# Mutating a nanobody against an eL8/eL30/eS12/Gadd45 domain protein

The starting design is a 116-residue nanobody that sits on a largely helical face of its target, a ribosomal protein eL8/eL30/eS12/Gadd45 domain-containing protein from the Terrabacteria group. Every structure and effect on binding described here comes from computation, not experiment.

Target sequence: MSIDKKDQILNLLGLATRARKIKTGEEIVISEMRRGNVKLVILSEDAAANVTKTIKNKCATYHVTLLTFATRFELGYAIGKESRVVLGIIDIGFSKKLKTMIHDFHEE

Starting nanobody, numbered sequentially: EVQLVESGGGLVQPGRSLTLSCAASGFTSSIYAMGWYRQAPGKQRELVAAISNEGIDYADSVKGRFTISRDNAKNSIYLQMNSLRPEDTALYYCAAFSRRSRSSYWGQGTQVTVSS

The two are predicted to dock like this:
Amino acid sequence: MSIDKKDQILNLLGLATRARKIKTGEEIVISEMRRGNVKLVILSEDAAANVTKTIKNKCATYHVTLLTFATRFELGYAIGKESRVVLGIIDIGFSKKLKTMIHDFHEE
Amino acid sequence: EVQLVESGGGLVQPGRSLTLSCAASGFTSSIYAMGWYRQAPGKQRELVAAISNEGIDYADSVKGRFTISRDNAKNSIYLQMNSLRPEDTALYYCAAFSRRSRSSYWGQGTQVTVSS
Repeated sequence: MSIDKKDQILNLLGLATRARKIKTGEEIVISEMRRGNVKLVILSEDAAANVTKTIKNKCATYHVTLLTFATRFELGYAIGKESRVVLGIIDIGFSKKLKTMIHDFHEE
Repeated sequence: EVQLVESGGGLVQPGRSLTLSCAASGFTSSIYAMGWYRQAPGKQRELVAAISNEGIDYADSVKGRFTISRDNAKNSIYLQMNSLRPEDTALYYCAAFSRRSRSSYWGQGTQVTVSS
């Protein structure tokens, strides 16, 4: 069921946060991309058009995979915040797992 | 069964006002945020306004023109839309965010069309 898969992805984001493997905030994530530290960017489905364009362009520039998943409230809640639009995953292990799970979620 | 029912959409002239309503039912306790989203043909769904325990958030394009409010007793939210413009034309969705499922619930939407 898509809800169960969404919850699994959000739980993994929570785990990655407790392991200190997630950066958040547009400026912080862009800075970390520039340094080569970000392995995956997750952008909320409800990001404003200008934020979407900026993040898409930066991910292309720094060759970082960009995936869209969930609302800002779902992403925020998963990482212990109320609302977050941009997440940068800085660990390759979490990144690979999240990529697989999000792709599988979108195909259902 | 969780349900969100929107109402109040319609065809209006530029500069006029509409009030959208959304009634939530089937929830037992734990909505922590509710909001209005909109989607125009060929565009991504965007947040218009949201209300949560930490306050109210508006899209830049609607600040000063739209006002969100909530009646917790009725599990309902409202969107007062003033000074409507053609670019506000969209299908408007109510959404609710529950701690229990960590997921969002969506209404079927109500159409707002702003045209002379």

The nanobody's A33, A50 and F97 gather around F73 on a target helix, while its Y32 and R99 lie against target Y77. Polar contacts surround them: nanobody D57 forms a salt bridge with target R72, and nanobody Y37, S52, R102 and S104 hydrogen-bond to target D46, E82, N11 and E74, respectively.

Each step mutates the working design, the best nanobody so far, and is compared with it.

## F97D/R99Y

In CDR3, F97 rests on target T71 and F73, and R99 on target Y77. What happens with aspartate and tyrosine in their places?

The result is a large predicted loss, with no reliable binding pose. Putting a charge against an aromatic surface may be costly, though the two mutations cannot be separated here.

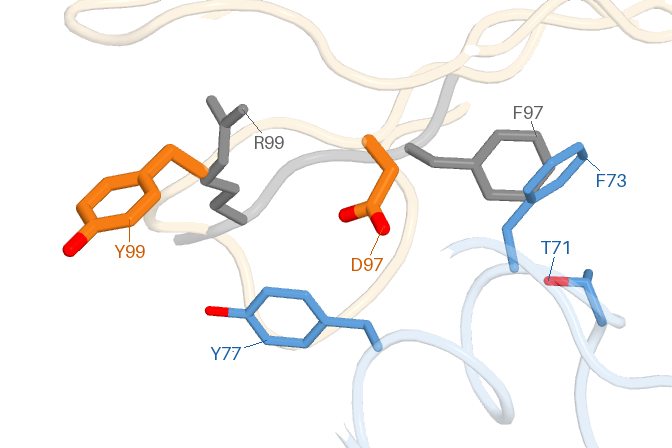
F97D/R99Y beside target T71, F73 and Y77, with old side chains gray, new ones orange and target residues blue. Here and below, any dashes link polar atoms that lie close in one sampled model; some don't hold up in repeat predictions, and the text doesn't count them.

## Y32M/F97V

Y32 in CDR1 touches target Y77 and hydrogen-bonds to the backbone of target F73, the residue F97 leans on. How do methionine and valine compare with these rings?

They bring a predicted loss, and the nanobody's placement becomes uncertain. Reduced aromatic contact at either position could be responsible.

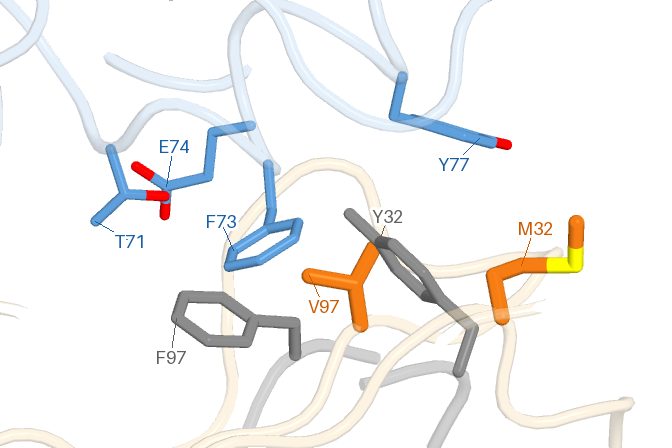
Y32M/F97V with target T71, F73, E74 and Y77.

## S103P

S103 in CDR3 only grazes target I3. What does proline do here?

It causes a large predicted loss and leaves no dependable pose. So faint a contact cannot explain that, but proline restricts the backbone and may distort the loop.

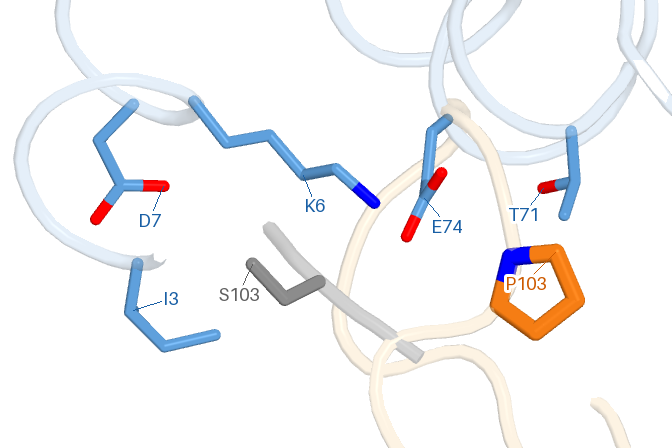
S103P laid onto the earlier design's pose, near target I3, K6, D7, T71 and E74.

## A50V

A50 in CDR2 sits against target F73. How does the larger valine fare?

A predicted loss follows, and the complex cannot be modelled with confidence. The space beside the target's ring may be too tight for a branched side chain.

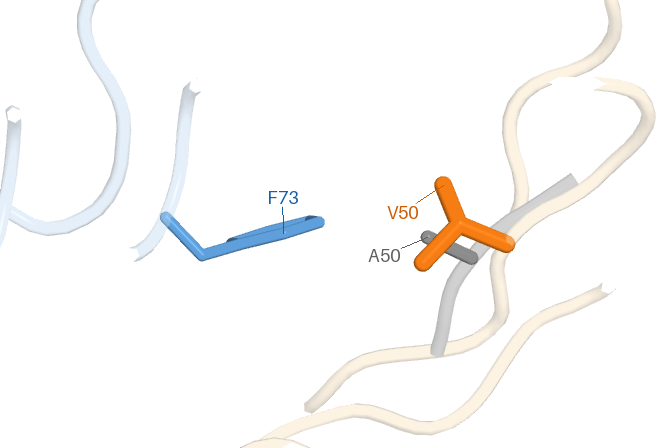
A50V next to target F73.

## E54G

E54 in CDR2 lies against target E82, bringing like charges together. What if glycine replaces it?

Predicted binding is essentially unchanged, and E54 stays. Glycine hardly reaches target E82, so any relief from repulsion may be offset by lost contact.

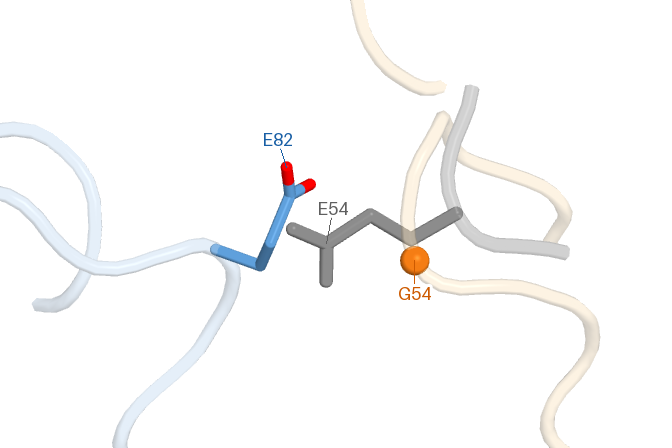
E54G next to target E82.

## Y32R

Y32 meets target Y77 and the backbone of target F73. What does arginine make of this site?

There is no real predicted gain or loss, so tyrosine remains. R32 forms a salt bridge with target E82 instead, apparently an even trade.

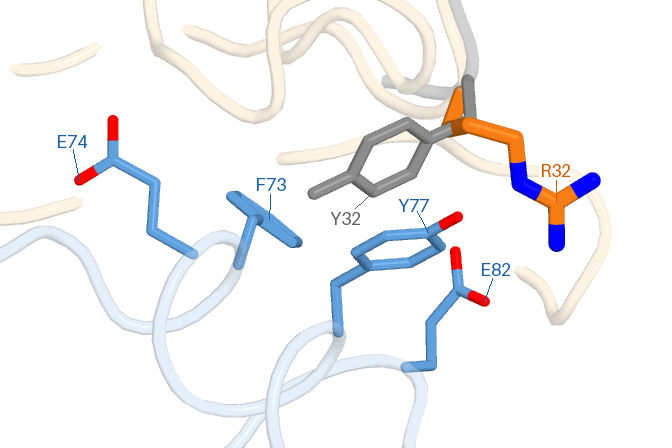
Y32R among target F73, E74, Y77 and E82.

## S101M

S101 in CDR3 has no consistent contact with the target. Does methionine change anything?

The prediction holds level, and serine stays. M101 finds no lasting partner either. Nanobody Y32 loses its contacts with target F73 and Y77, suggesting that they are dispensable.

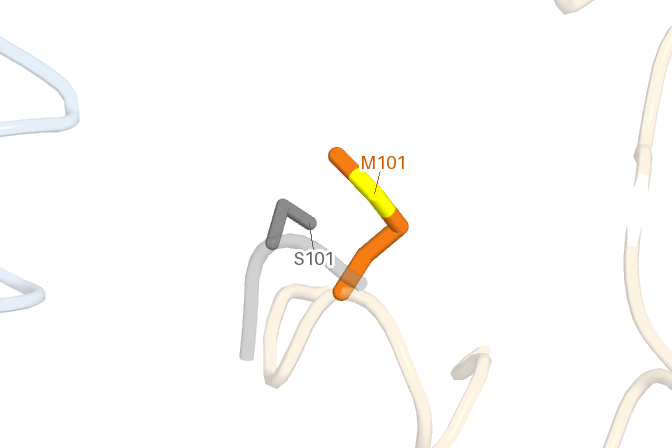
S101M, with no target residue close enough to draw.

## F97V/R99I

F97 covers target T71 and F73, and R99 meets target Y77. What comes of giving both positions branched, nonpolar side chains?

The pair produces a large predicted loss, without a trustworthy pose. Every variant lacking F97 so far has fallen behind, which hints that the ring matters, but each carries a second mutation.

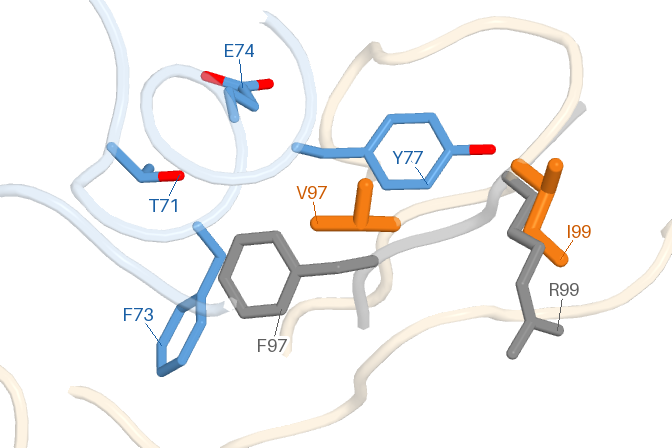
F97V/R99I with target T71, F73, E74 and Y77.

## S104M

S104 in CDR3 hydrogen-bonds to target E74. What happens when a longer, nonpolar methionine takes over?

This is a predicted gain, and S104M joins the working design. M104 stretches across target T71, F73 and E74, while nanobody Y32 lets go of target F73 and Y77. The broader packing probably outweighs the lost hydrogen bonds.

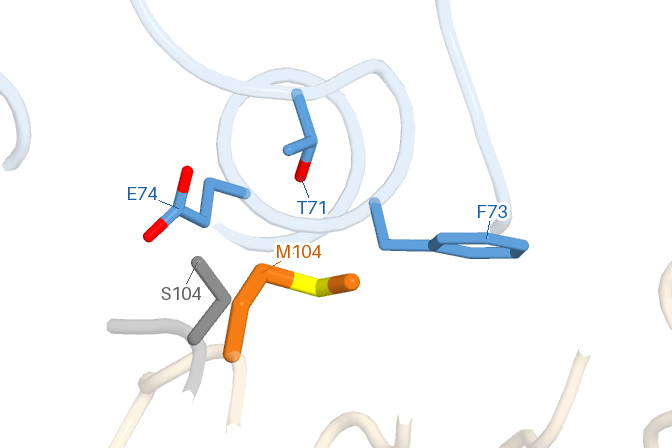
S104M beside target T71, F73 and E74.

## S52A

In the new working design, S52 in CDR2 only brushes target E82. Does swapping it for alanine matter?

Modelled binding is about the same, and serine is retained. A52 has no persistent target contact, so the hydroxyl seems to contribute little here.

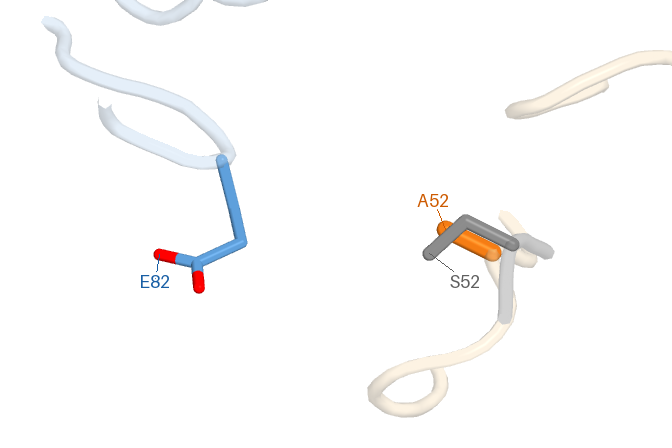
S52A near target E82.

## R99K

R99 lies along target Y77. How does lysine compare?

The two are roughly tied in predicted binding, so the working design stands. K99 also touches target Y77, suggesting that this contact does not need arginine's guanidinium group.

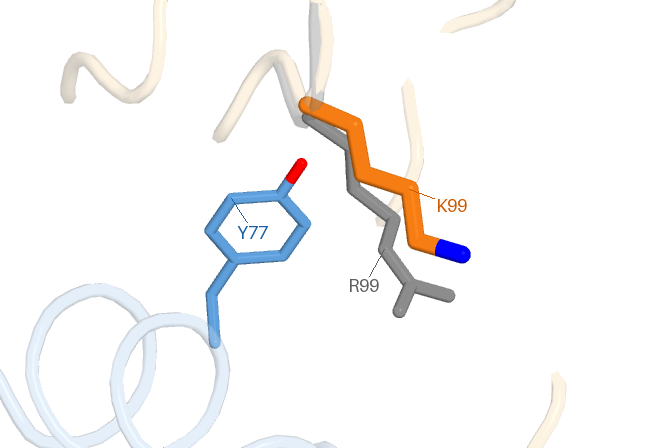
R99K beside target Y77.

## R102L

R102 in CDR3 makes a salt bridge to target D7, hydrogen-bonds to target N11 and leans on target Y77. What does leucine do in its place?

The predicted loss is large, and no convincing pose emerges. Leucine's side chain can make neither polar interaction, which is the likely cause.

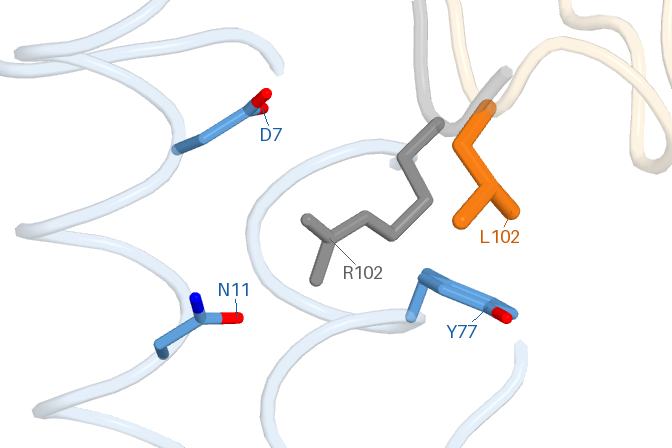
R102L laid onto the earlier design's pose, with target D7, N11 and Y77.

## R99S

R99 still rests on target Y77. What if it shrinks to serine?

The answer is a predicted gain, and R99S is carried forward. S99 keeps the contact with target Y77, so the contacts alone do not explain the result. Since lysine makes no difference, shedding a long, positively charged side chain may be what helps.

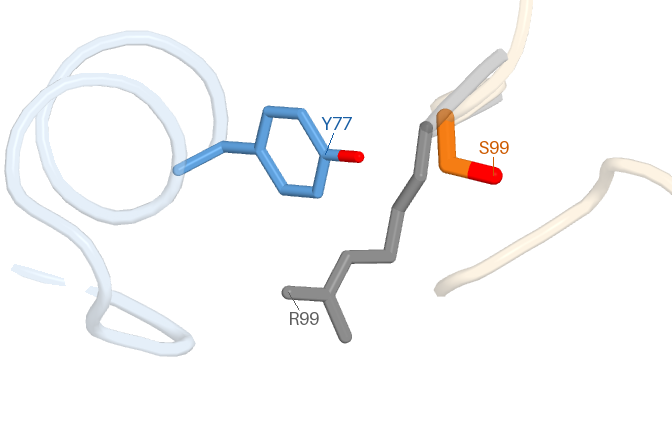
R99S beside target Y77.

## E54R/R102W

E54 touches target E82 and now hydrogen-bonds to it through the backbone, while R102 engages target N11 and Y77. How does a charge reversal at 54 combine with tryptophan at 102?

Together they give a large predicted loss. R54 touches target E82 without a salt bridge or the backbone bond. W102 spreads over target L10, N11, Y77 and A78 but lacks the hydrogen bond to N11. Given R102L, losing that arginine is the likelier cause.

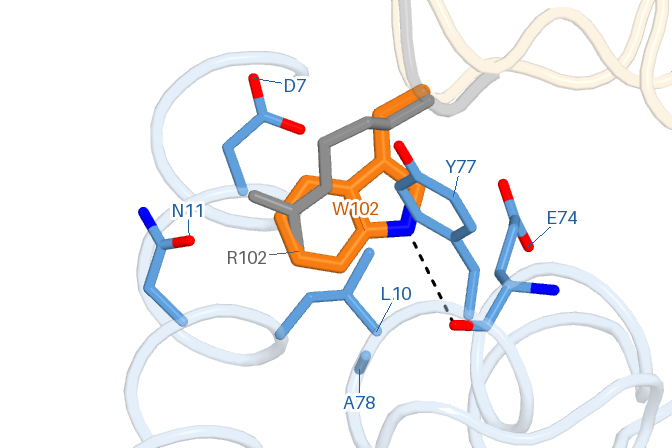
R102W among target D7, L10, N11, E74, Y77 and A78.

## E54K/M104E

E54 sits against target E82, and M104 spans target T71, F73 and E74. What follows from lysine at the first site and glutamate at the second?

A large predicted loss results, with the pose unresolved. Glutamate would put a negative charge near target E74 and give up nonpolar packing, a plausible cause that this pair does not isolate.

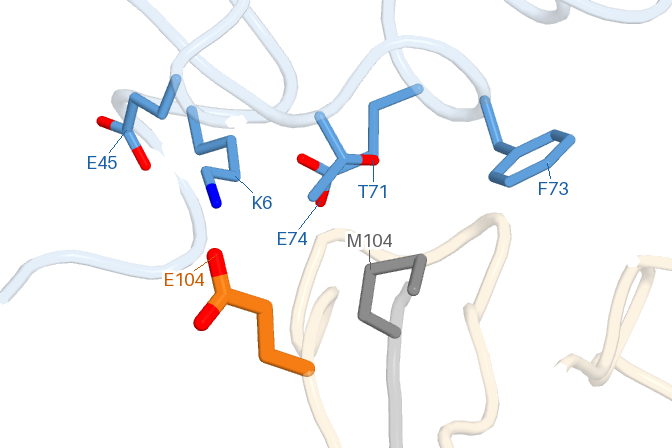
M104E with target K6, E45, T71, F73 and E74.

## Y32R/E54T

Y32 now contacts target Y77 and E82, and E54 still holds its charge close to that same glutamate. What do arginine and threonine do together?

They deliver a predicted gain, and both enter the working design. R32 only skims target E82, T54 rests against it, and nanobody M104 adds a backbone hydrogen bond to target E74. Removing repulsion while keeping contact may help, but neither mutation is tested alone in this background.

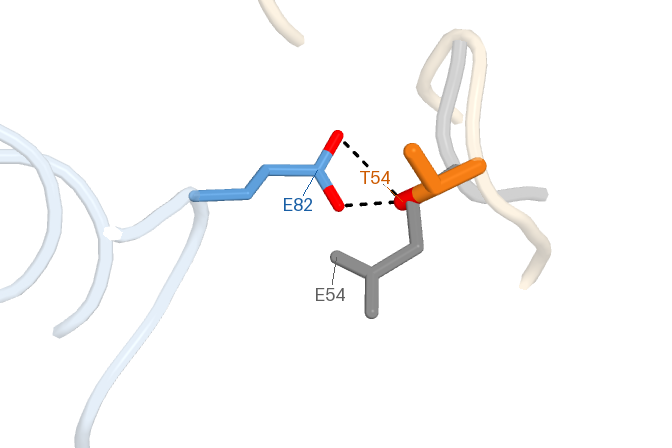
E54T next to target E82.

## A33Y

A33 in CDR1 touches target F73. What happens with a much bigger tyrosine?

Predicted binding scarcely moves, so alanine stays. Y33 keeps that contact and reaches target E82, hydrogen-bonding to its side chain and backbone, while nanobody L47 picks up target F73. However, nanobody D57 loses its salt bridge to target R72, which may cancel the additions.

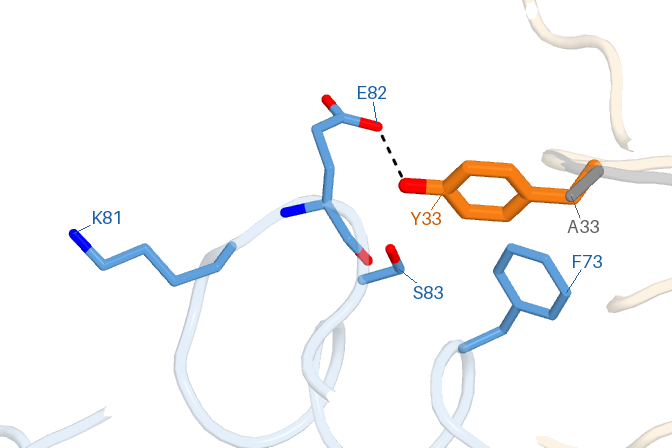
A33Y with target F73, K81, E82 and S83.

## F97I

F97 now lies against target F73, E74 and Y77. How does isoleucine, also hydrophobic, compare?

This single mutation brings a large predicted loss. I97 still meets target F73 and E74, but nanobody positions 97, 99 and 102 all lose touch with target Y77, though R102 gains target L10. The ring probably helps seat CDR3 along the helix.

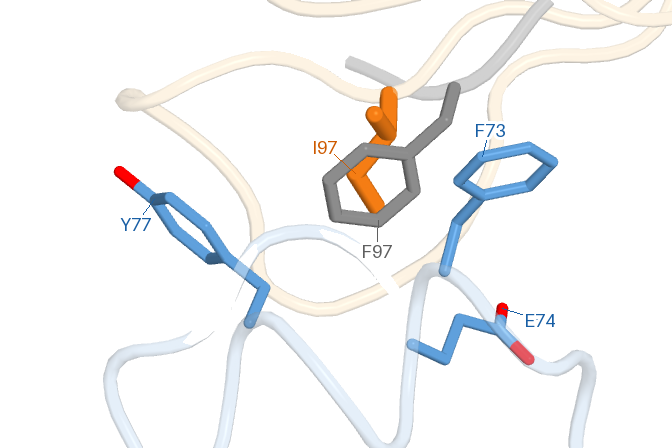
F97I beside target F73, E74 and Y77.

## T54K

T54 rests against target E82. Does an opposite charge, from lysine, make a difference?

The prediction is much the same, and threonine remains. K54 touches target E82 without forming a salt bridge, so positive charge seems to add little. Its tolerance here also points to M104E as the likelier problem in E54K/M104E.

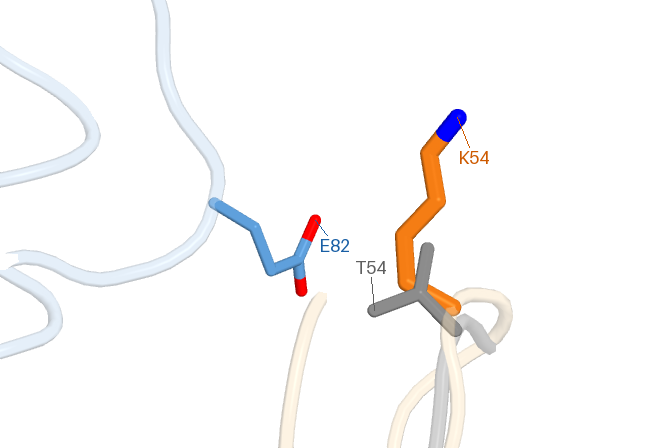
T54K next to target E82.

## Y32R/E54T/R99S/S104M

The best design of the series carries these four mutations. It shows a large predicted gain over the start, and its interface is modelled with confidence.

Final sequence: EVQLVESGGGLVQPGRSLTLSCAASGFTSSIRAMGWYRQAPGKQRELVAAISNTGIDYADSVKGRFTISRDNAKNSIYLQMNSLRPEDTALYYCAAFSSRSRSMYWGQGTQVTVSS

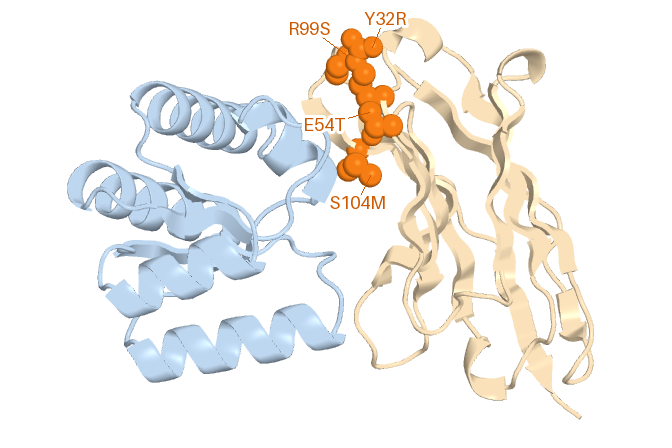
The whole final complex, with the target pale blue, the nanobody pale orange and the Y32R/E54T/R99S/S104M side chains as orange spheres.

## What this target wants from a binder

The predictions favor close packing on the target helix bearing F73, E74 and Y77. On the nanobody, that means phenylalanine at 97, a flexible, nonpolar methionine at 104, a small alanine at 50, and serine over a long basic residue at 99.

Around that core, they favor arginine at nanobody position 102, hydrogen-bonded to target N11 and resting on target Y77. Nanobody Y37 holds target D46, and nanobody L47 and D57 hold target R72, although these positions are never varied. Near target E82 the nanobody has more freedom: 32, 33, 52 and 54 all tolerate substitution, with R32 and T54 favored as a pair.

The predictions argue against replacing the ring at 97, putting a hydrophobic residue at 102, proline at 103 or valine at 50, and probably against an acid at 104. Extra contact is not enough by itself, particularly when it costs an existing polar anchor such as nanobody R102.